User: Which surface of the target does this binder cover? The target is a NifU family protein from Chloroflexota, and the binder has 80 residues.

Target: MDAAIDMVLDTVRTLTRDNDGVVIEPLDFEDGVLRIKYYEGENEECPECVMPPDSFREMVERMCSVQAPHVASVVLVPAR

Starting binder: NEEVEELREEVEELVEELEEEARRHGGAEARELLRLKPIMEPGFQVFREILLDPRLSERQKRVHFNFYRHVIRRMLRRLQ

Predicted starting complex, target first:
């Protein structure tokens, strides 16, 4: 994956590091569409503190609009 | 609206507290926070944009709020 996308992935992996079992795996980037395999994980201390898929997609798309503007949209593929 | 503004203020106060504690407590945890801050900053910028977006529901905004508040609170605990 290119450097700009890798930076976005670094950010979201860092933000989600406390959520057990999170999966964030880039699958491909074609025609401006970034596909990511995602599982939100679990947070024993704070079950409401995980990021549901649609909210995660929103977050990543907004980050890309600034840091990787060649990414036109993000599509999530469930990991489970 | 007033509920969304309260969420924004709470997170901003937590961010300020985190920065103050990091300056006060040197050492390994503070150095780790200094390393992570630029990596996470795009996420906090997205969070601020989400709270201000009138097209998103309060429920959607609260999902992001719970997530980011937890991230900050965990980091504060490591300093204390």
């Amino acid at each position: 994956m290119d450097a700009a996308i890798d930076m976005v992935l670094d950010t979201v992996r860092t933000l989600t590091r406390d959520n057990d079992g999170v999966v964030i795996e880039p699958l491909d980037f074609e025609d401006g569409v970034l596909r990511i395999k995602y599982y939100e994980g679990e947070n024993e201390e704070c079950p409401e503190c995980v990021m549901p898929p649609d909210s995660f997609r929103e977050m990543v798309e907004r980050m890309c609009s600034v840091q990787a503007p060649h990414v036109a949209s993000v599509v999530l593929v469930p990991a489970r | 609206n007033e509920e969304v503004e309260e969420l924004r203020e709470e997170v901003e106060e937590l961010v300020e507290e985190l920065e103050e504690e990091a300056r006060r407590h040197g050492g390994a945890e503070a150095r780790e926070l200094l390393r992570l801050k630029p990596i996470m900053e795009p996420g906090f910028q997205v969070f601020r944009e989400i709270l201000l977006d009138p097209r998103l529901s309060e429920r959607q905004k609260r999902v992001h709020f719970n997530f980011y508040r937890h991230v900050i609170r965990r980091m504060l605990r490591r300093l204390q």

Reply: The binder's second and third helices cover a hydrophobic patch around target Leu15, Met51, Met59 and Met63, bordered by charged residues. All structures and binding effects here are computed predictions, not measurements.

User: What does the first trial, Gly43Ser/His70Tyr, do?

Reply: Gly43, in helix 2, grazes the patch; His70, in helix 3, meets target loop residues Asn43, Cys46 and Cys49. Predicted affinity decreases. Ser43 contacts target Met63 and Tyr70 hydrogen-bonds to target Glu45, but binder Ile39 and Tyr68 lose packing, which may outweigh those gains.

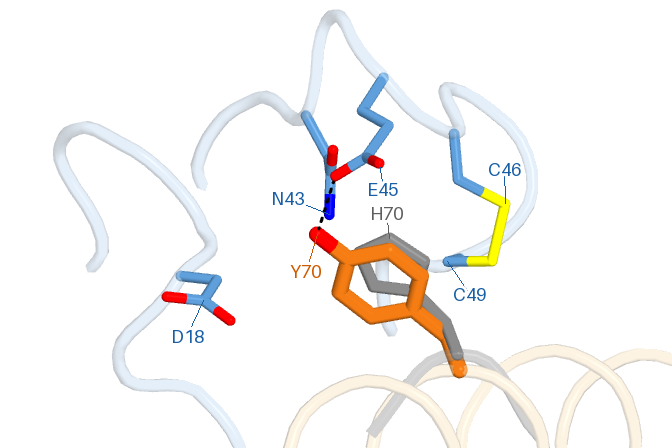
His70Tyr (old side chain gray, new orange) beside target Asn43, Glu45 and Cys46 (blue). Each close-up shows one of several predicted models, with close polar atoms joined by dashes; the description keeps to bonds found in a majority of the models.

User: And Glu49Lys/Phe67Tyr/Arg74Tyr?

Reply: Glu49 skims target Arg62, Phe67 rests against target Leu15, Thr16 and Met51, and Arg74 pairs with target Asp18 and Glu45. Binding is far less likely, by the model. No reliable placement emerges; burying a hydroxyl and removing salt bridges are both plausible costs.

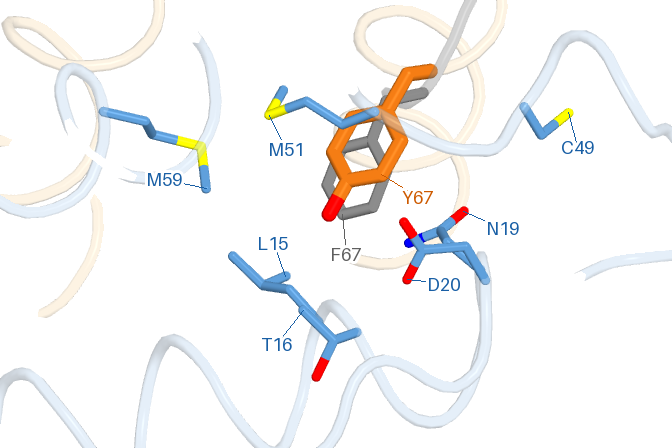
Phe67Tyr among target Leu15, Thr16 and Met51.

User: What about Val63Ile/His70Tyr?

Reply: Val63, in helix 3, touches target Pro52, while His70 hydrogen-bonds to target Asn43. Predicted affinity increases, and this becomes the parent sequence. Ile63 keeps the proline contact, and Tyr70 hydrogen-bonds to target Glu45. Extra bulk or longer reach may help, though His70Tyr also appeared in the first setback.

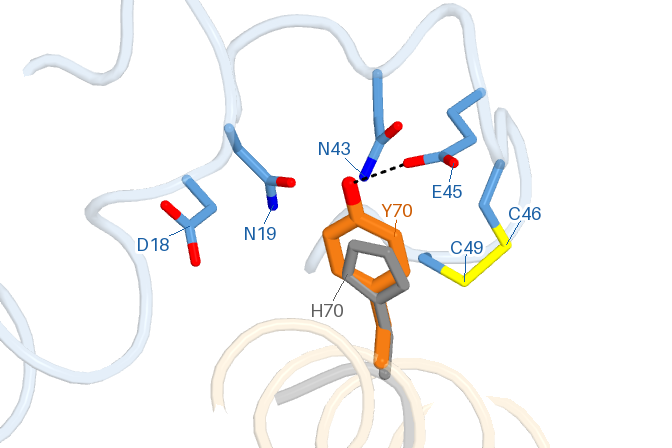
His70Tyr near target Asn43, Glu45 and Cys49.

User: How does Ile39Thr/Asn66Val/Val71Tyr compare with that parent sequence?

Reply: Ile39 lies against target Asp10 and Thr14, Asn66 against target Glu48, and Val71 against target Leu15. Predicted affinity decreases sharply. Val66 and Tyr71 add contacts, but Thr39 retains only a backbone hydrogen bond to target Thr11, so lost packing may contribute.

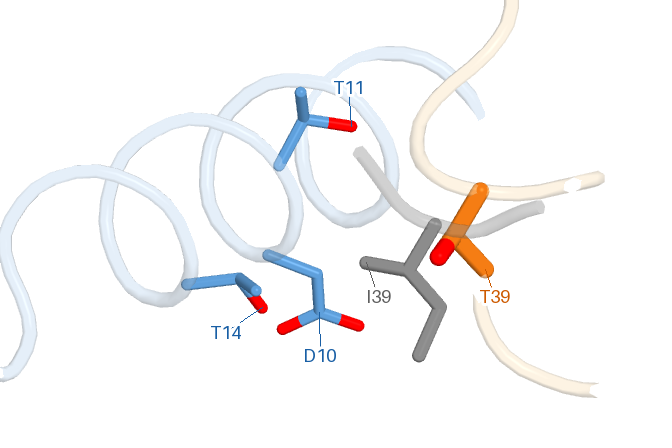
Ile39Thr beside target Asp10, Thr11 and Thr14.

User: And Leu36Arg/Phe67Val/Arg78Val?

Reply: Leu36 brushes target Thr14 and Arg17, Phe67 occupies the patch, and Arg78 pairs with target Asp18. The model makes this variant much less likely to bind. Arg36 and Val78 hold no lasting contact. Val67 reaches target Cys49 but loses Thr16, and probably fills the space less well than a ring.

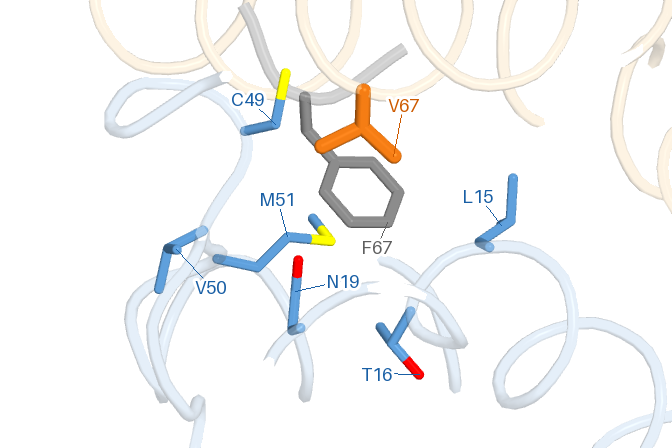
Phe67Val near target Leu15, Cys49 and Met51.

User: What happens with Val46Glu/Phe67Tyr/Arg78Gln?

Reply: Val46 sits against target Met59, Arg62 and Met63, Phe67 against target Leu15, and Arg78 beside target Asp18. Predicted affinity decreases steeply, with no dependable bound arrangement. Pushing a charge and a hydroxyl into hydrophobic surroundings is a likely penalty.

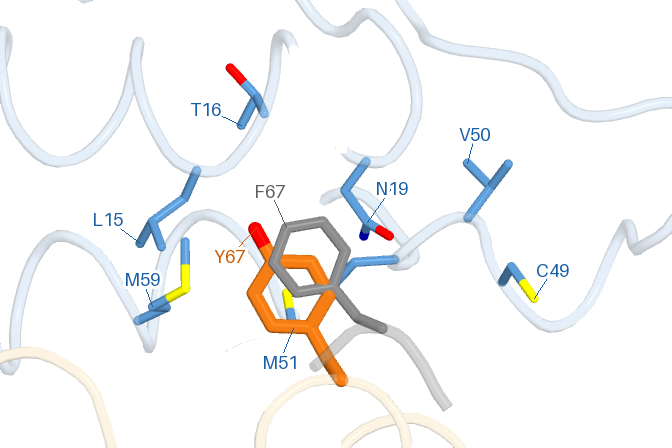
Phe67Tyr near target Leu15, Met51 and Met59.

User: And Leu36Tyr/Ile39Thr/Ile63Val?

Reply: Leu36 lies near target Arg17, Ile39 touches target Asp10 and Thr14, and Ile63 touches target Pro52. Predicted affinity decreases greatly. Tyr36 stays peripheral and the restored Val63 still meets the proline, whereas Thr39 again sheds its packing, a possible cause.

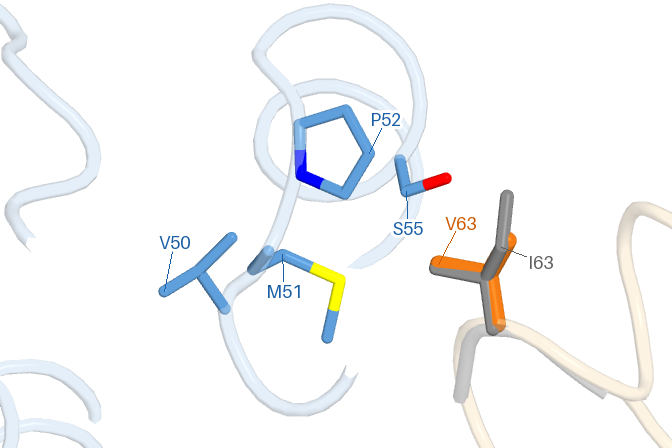
Ile63Val beside target Met51, Pro52 and Ser55.

User: What of Glu49Asp/Met75His?

Reply: Glu49 hardly reaches target Arg62, and Met75 has no stable partner. Predicted affinity is essentially unchanged, so the parent sequence stays. The replacements are similarly uninvolved, which probably explains the tolerance.

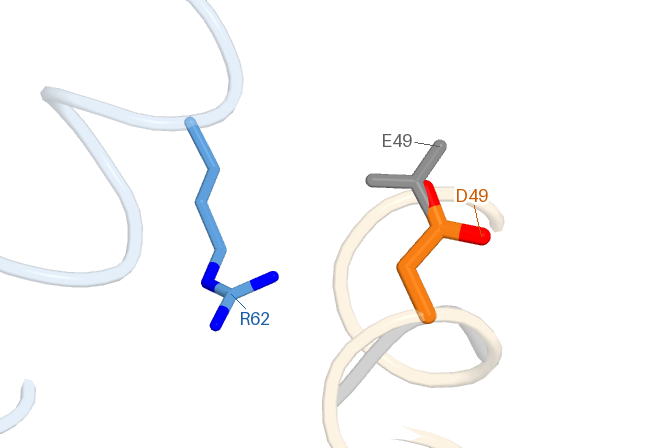
Glu49Asp beside target Arg62.

User: And Ile39Val/Leu56Ile/Phe67Leu?

Reply: Ile39 meets target Thr14, loop residue Leu56 skirts target Glu58 and Arg62, and Phe67 covers the patch. Binding becomes far less likely, by the model. Ile56 remains marginal, while Val39 loses target Thr14 and Leu67 loses target Thr16. Hydrophobicity without the same shape seems insufficient.

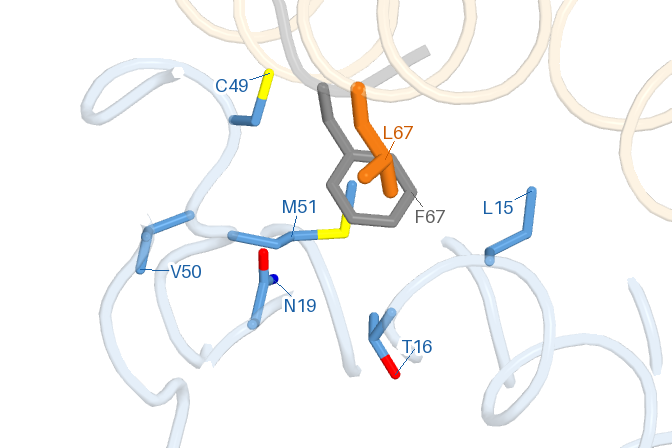
Phe67Leu among target Leu15, Thr16 and Met51.

User: How about Pro42Phe/Arg74Lys/Arg78Glu?

Reply: Pro42 touches target Gln67. Both arginines contact target Asp18, with Arg78 also near the target's positive Arg17. The model finds this design more likely to bind, and it becomes the parent sequence. Phe42 spreads across target Thr11, Met63, Val66 and Gln67. Lys74 forms a salt bridge with target Asp18, and Glu78 with target Arg17, despite lying near that aspartate. Broader packing and better charge pairing may both contribute.

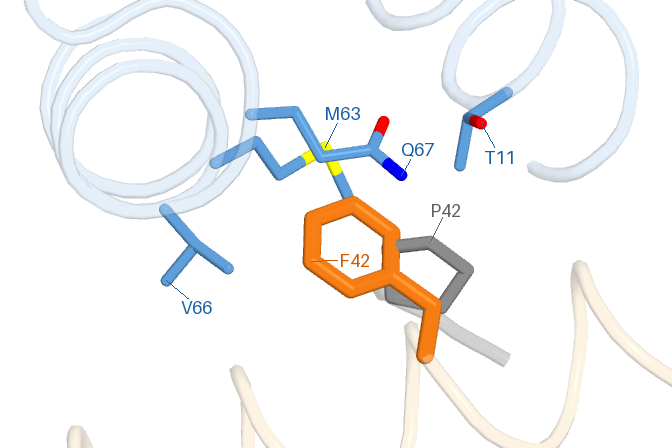
Pro42Phe beside target Thr11, Met63, Val66 and Gln67.

User: What does Glu32Leu/Ile39Thr do from there?

Reply: Glu32 grazes target Arg17, and Ile39 now rests on target Thr11 and Thr14. Predicted affinity decreases sharply. Leu32 has no steady partner, and Thr39 keeps both contacts, but binder Arg35 loses its bonds to target Asp10 and Thr14. That loss, or threonine's polarity, may be responsible.

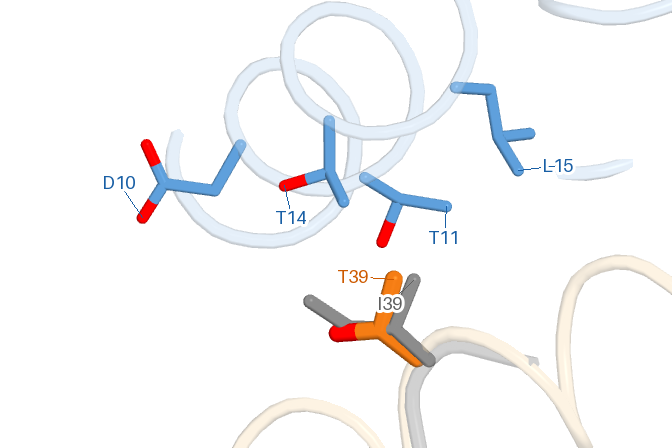
Ile39Thr near target Thr11, Thr14 and Leu15.

User: And Glu3Met/Gln60Glu?

Reply: Neither Glu3, in helix 1, nor Gln60, in helix 3, engages the target. Predicted affinity holds about level, and neither mutation is kept. Both replacements also lack partners, presumably why little changes.

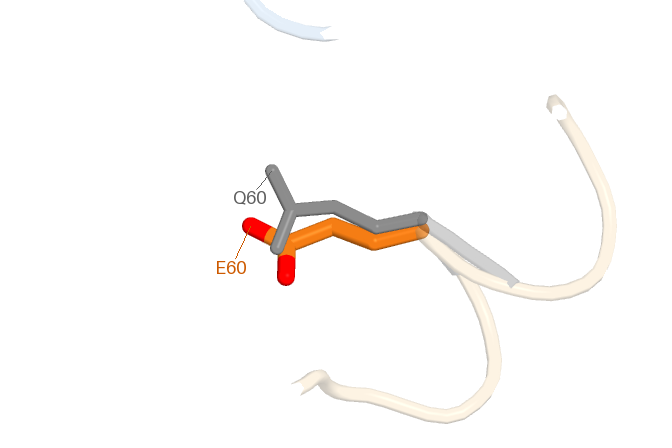
Gln60Glu, with no target residue close enough to draw.

User: What about Gly43Ser/Gln60Glu?

Reply: Neither position has a persistent contact in this parent sequence. Binding is about as likely, by the model, and the pair is dropped. Ser43 reaches target Leu15, suggesting room for a small side chain without clear benefit.

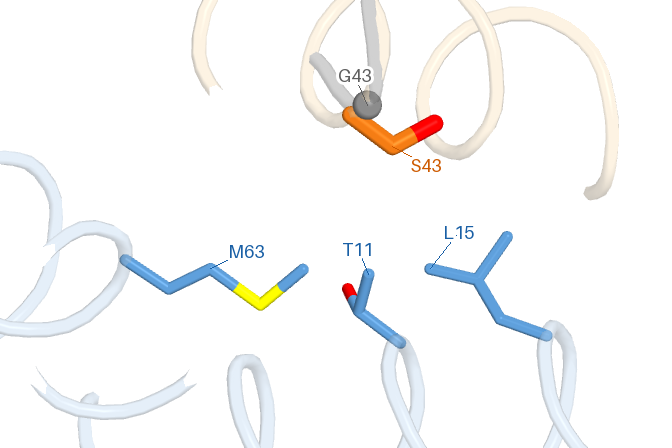
Gly43Ser among target Thr11, Leu15 and Met63.

User: And Met40Phe/Glu49Asp?

Reply: Met40 leans on target Leu15, while Glu49 skims target Arg62. Predicted affinity scarcely moves, leaving the parent sequence in place. Both contacts persist, so the ring apparently does the same hydrophobic job as methionine.

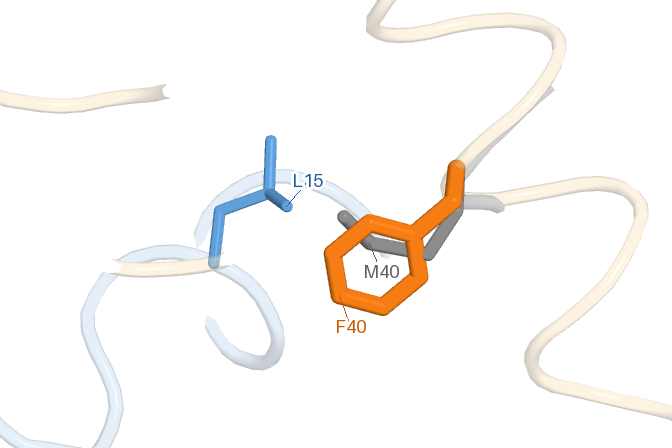
Met40Phe beside target Leu15.

User: How does Gly43Ser/Met75His fare?

Reply: Gly43 lacks a partner, and Met75 now brushes target Thr14 and Arg17. Predicted affinity stays similar, and nothing is carried forward. His75 remains peripheral. Ser43 gains target Leu15 as binder Met40 loses it, perhaps an even trade.

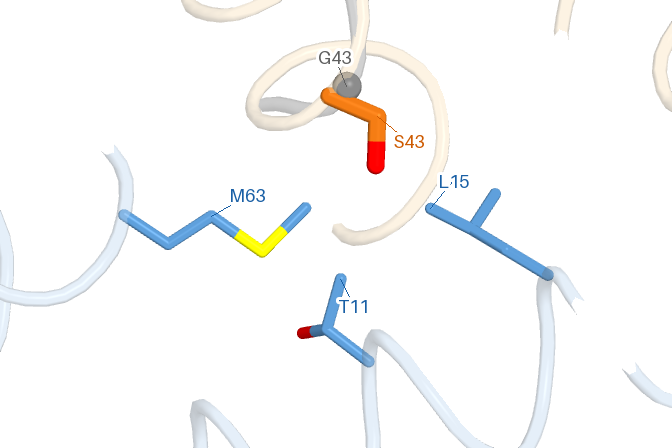
Gly43Ser near target Thr11, Leu15 and Met63.

User: And Leu36Lys/Phe67Leu/Tyr70Phe?

Reply: Leu36 skirts target Thr14, Phe67 covers the patch, and Tyr70 hydrogen-bonds to target Glu45. By the model, this variant is much less likely to bind. Lys36 finds no partner, Leu67 trades target Leu15 and Thr16 for Cys49, and Phe70 keeps its packing without the hydrogen bond. Either aromatic replacement could be costly.

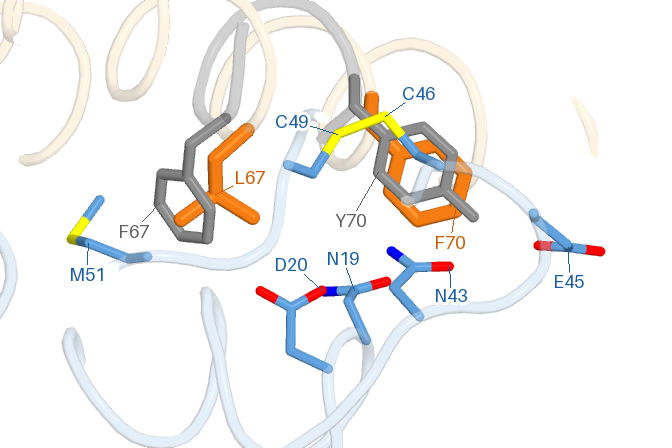
Tyr70Phe and Phe67Leu near target Asn43, Glu45, Cys49 and Met51.

User: What about Ile39Thr/Ile63Phe/Phe67Leu?

Reply: Ile39 touches target Thr11 and Thr14, Ile63 target Pro52, and Phe67 the patch. Predicted affinity decreases greatly. Thr39 gains a hydrogen bond to target Thr14, but Phe63 shifts to target Met51 and Leu67 again leaves target Leu15 and Thr16. The new bond seemingly cannot offset the disturbed packing.

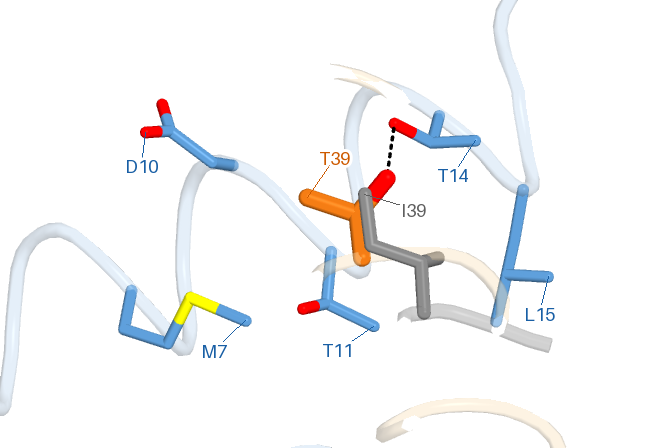
Ile39Thr beside target Asp10, Thr11 and Thr14.

User: Which design comes out best overall?

Reply: The predictions favor the one carrying Pro42Phe/Val63Ile/His70Tyr/Arg74Lys/Arg78Glu: NEEVEELREEVEELVEELEEEARRHGGAEARELLRLKPIMEFGFQVFREILLDPRLSERQKRIHFNFYRYVIRKMLRELQ

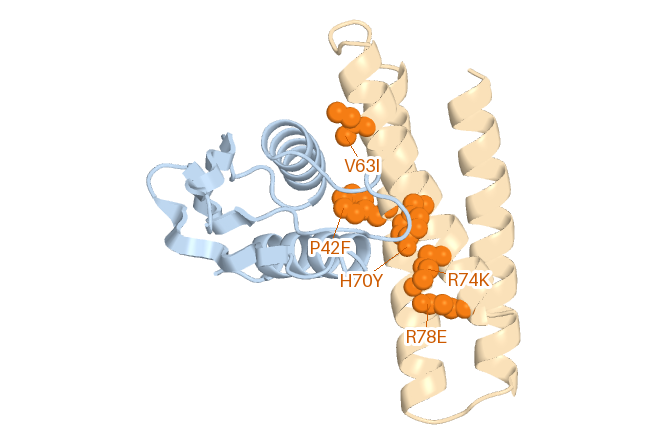
The final complex, with the target pale blue, the binder pale orange and changed side chains as orange spheres.

User: So what does this target want from a binder?

Reply: The predictions favor a closely fitted hydrophobic center, with binder Phe67 on target Leu15, Thr16 and Met51, and binder Ile39 on target Thr11 and Thr14. Every trial replacing either fares far worse, although always alongside other mutations. Around them, the favored design puts a large ring at 42 against target Met63 and Val66, a branched hydrophobe at 63 on target Pro52, and a tyrosine at 70 bonded to target Glu45. At the rim, binder Asp53, Lys74, Arg77 and Glu78 complement target Arg62, Asp18, Glu45 and Arg17, respectively.

The predictions argue against smaller or more polar side chains at binder positions 39 and 67 and, more tentatively, against a charge at 46.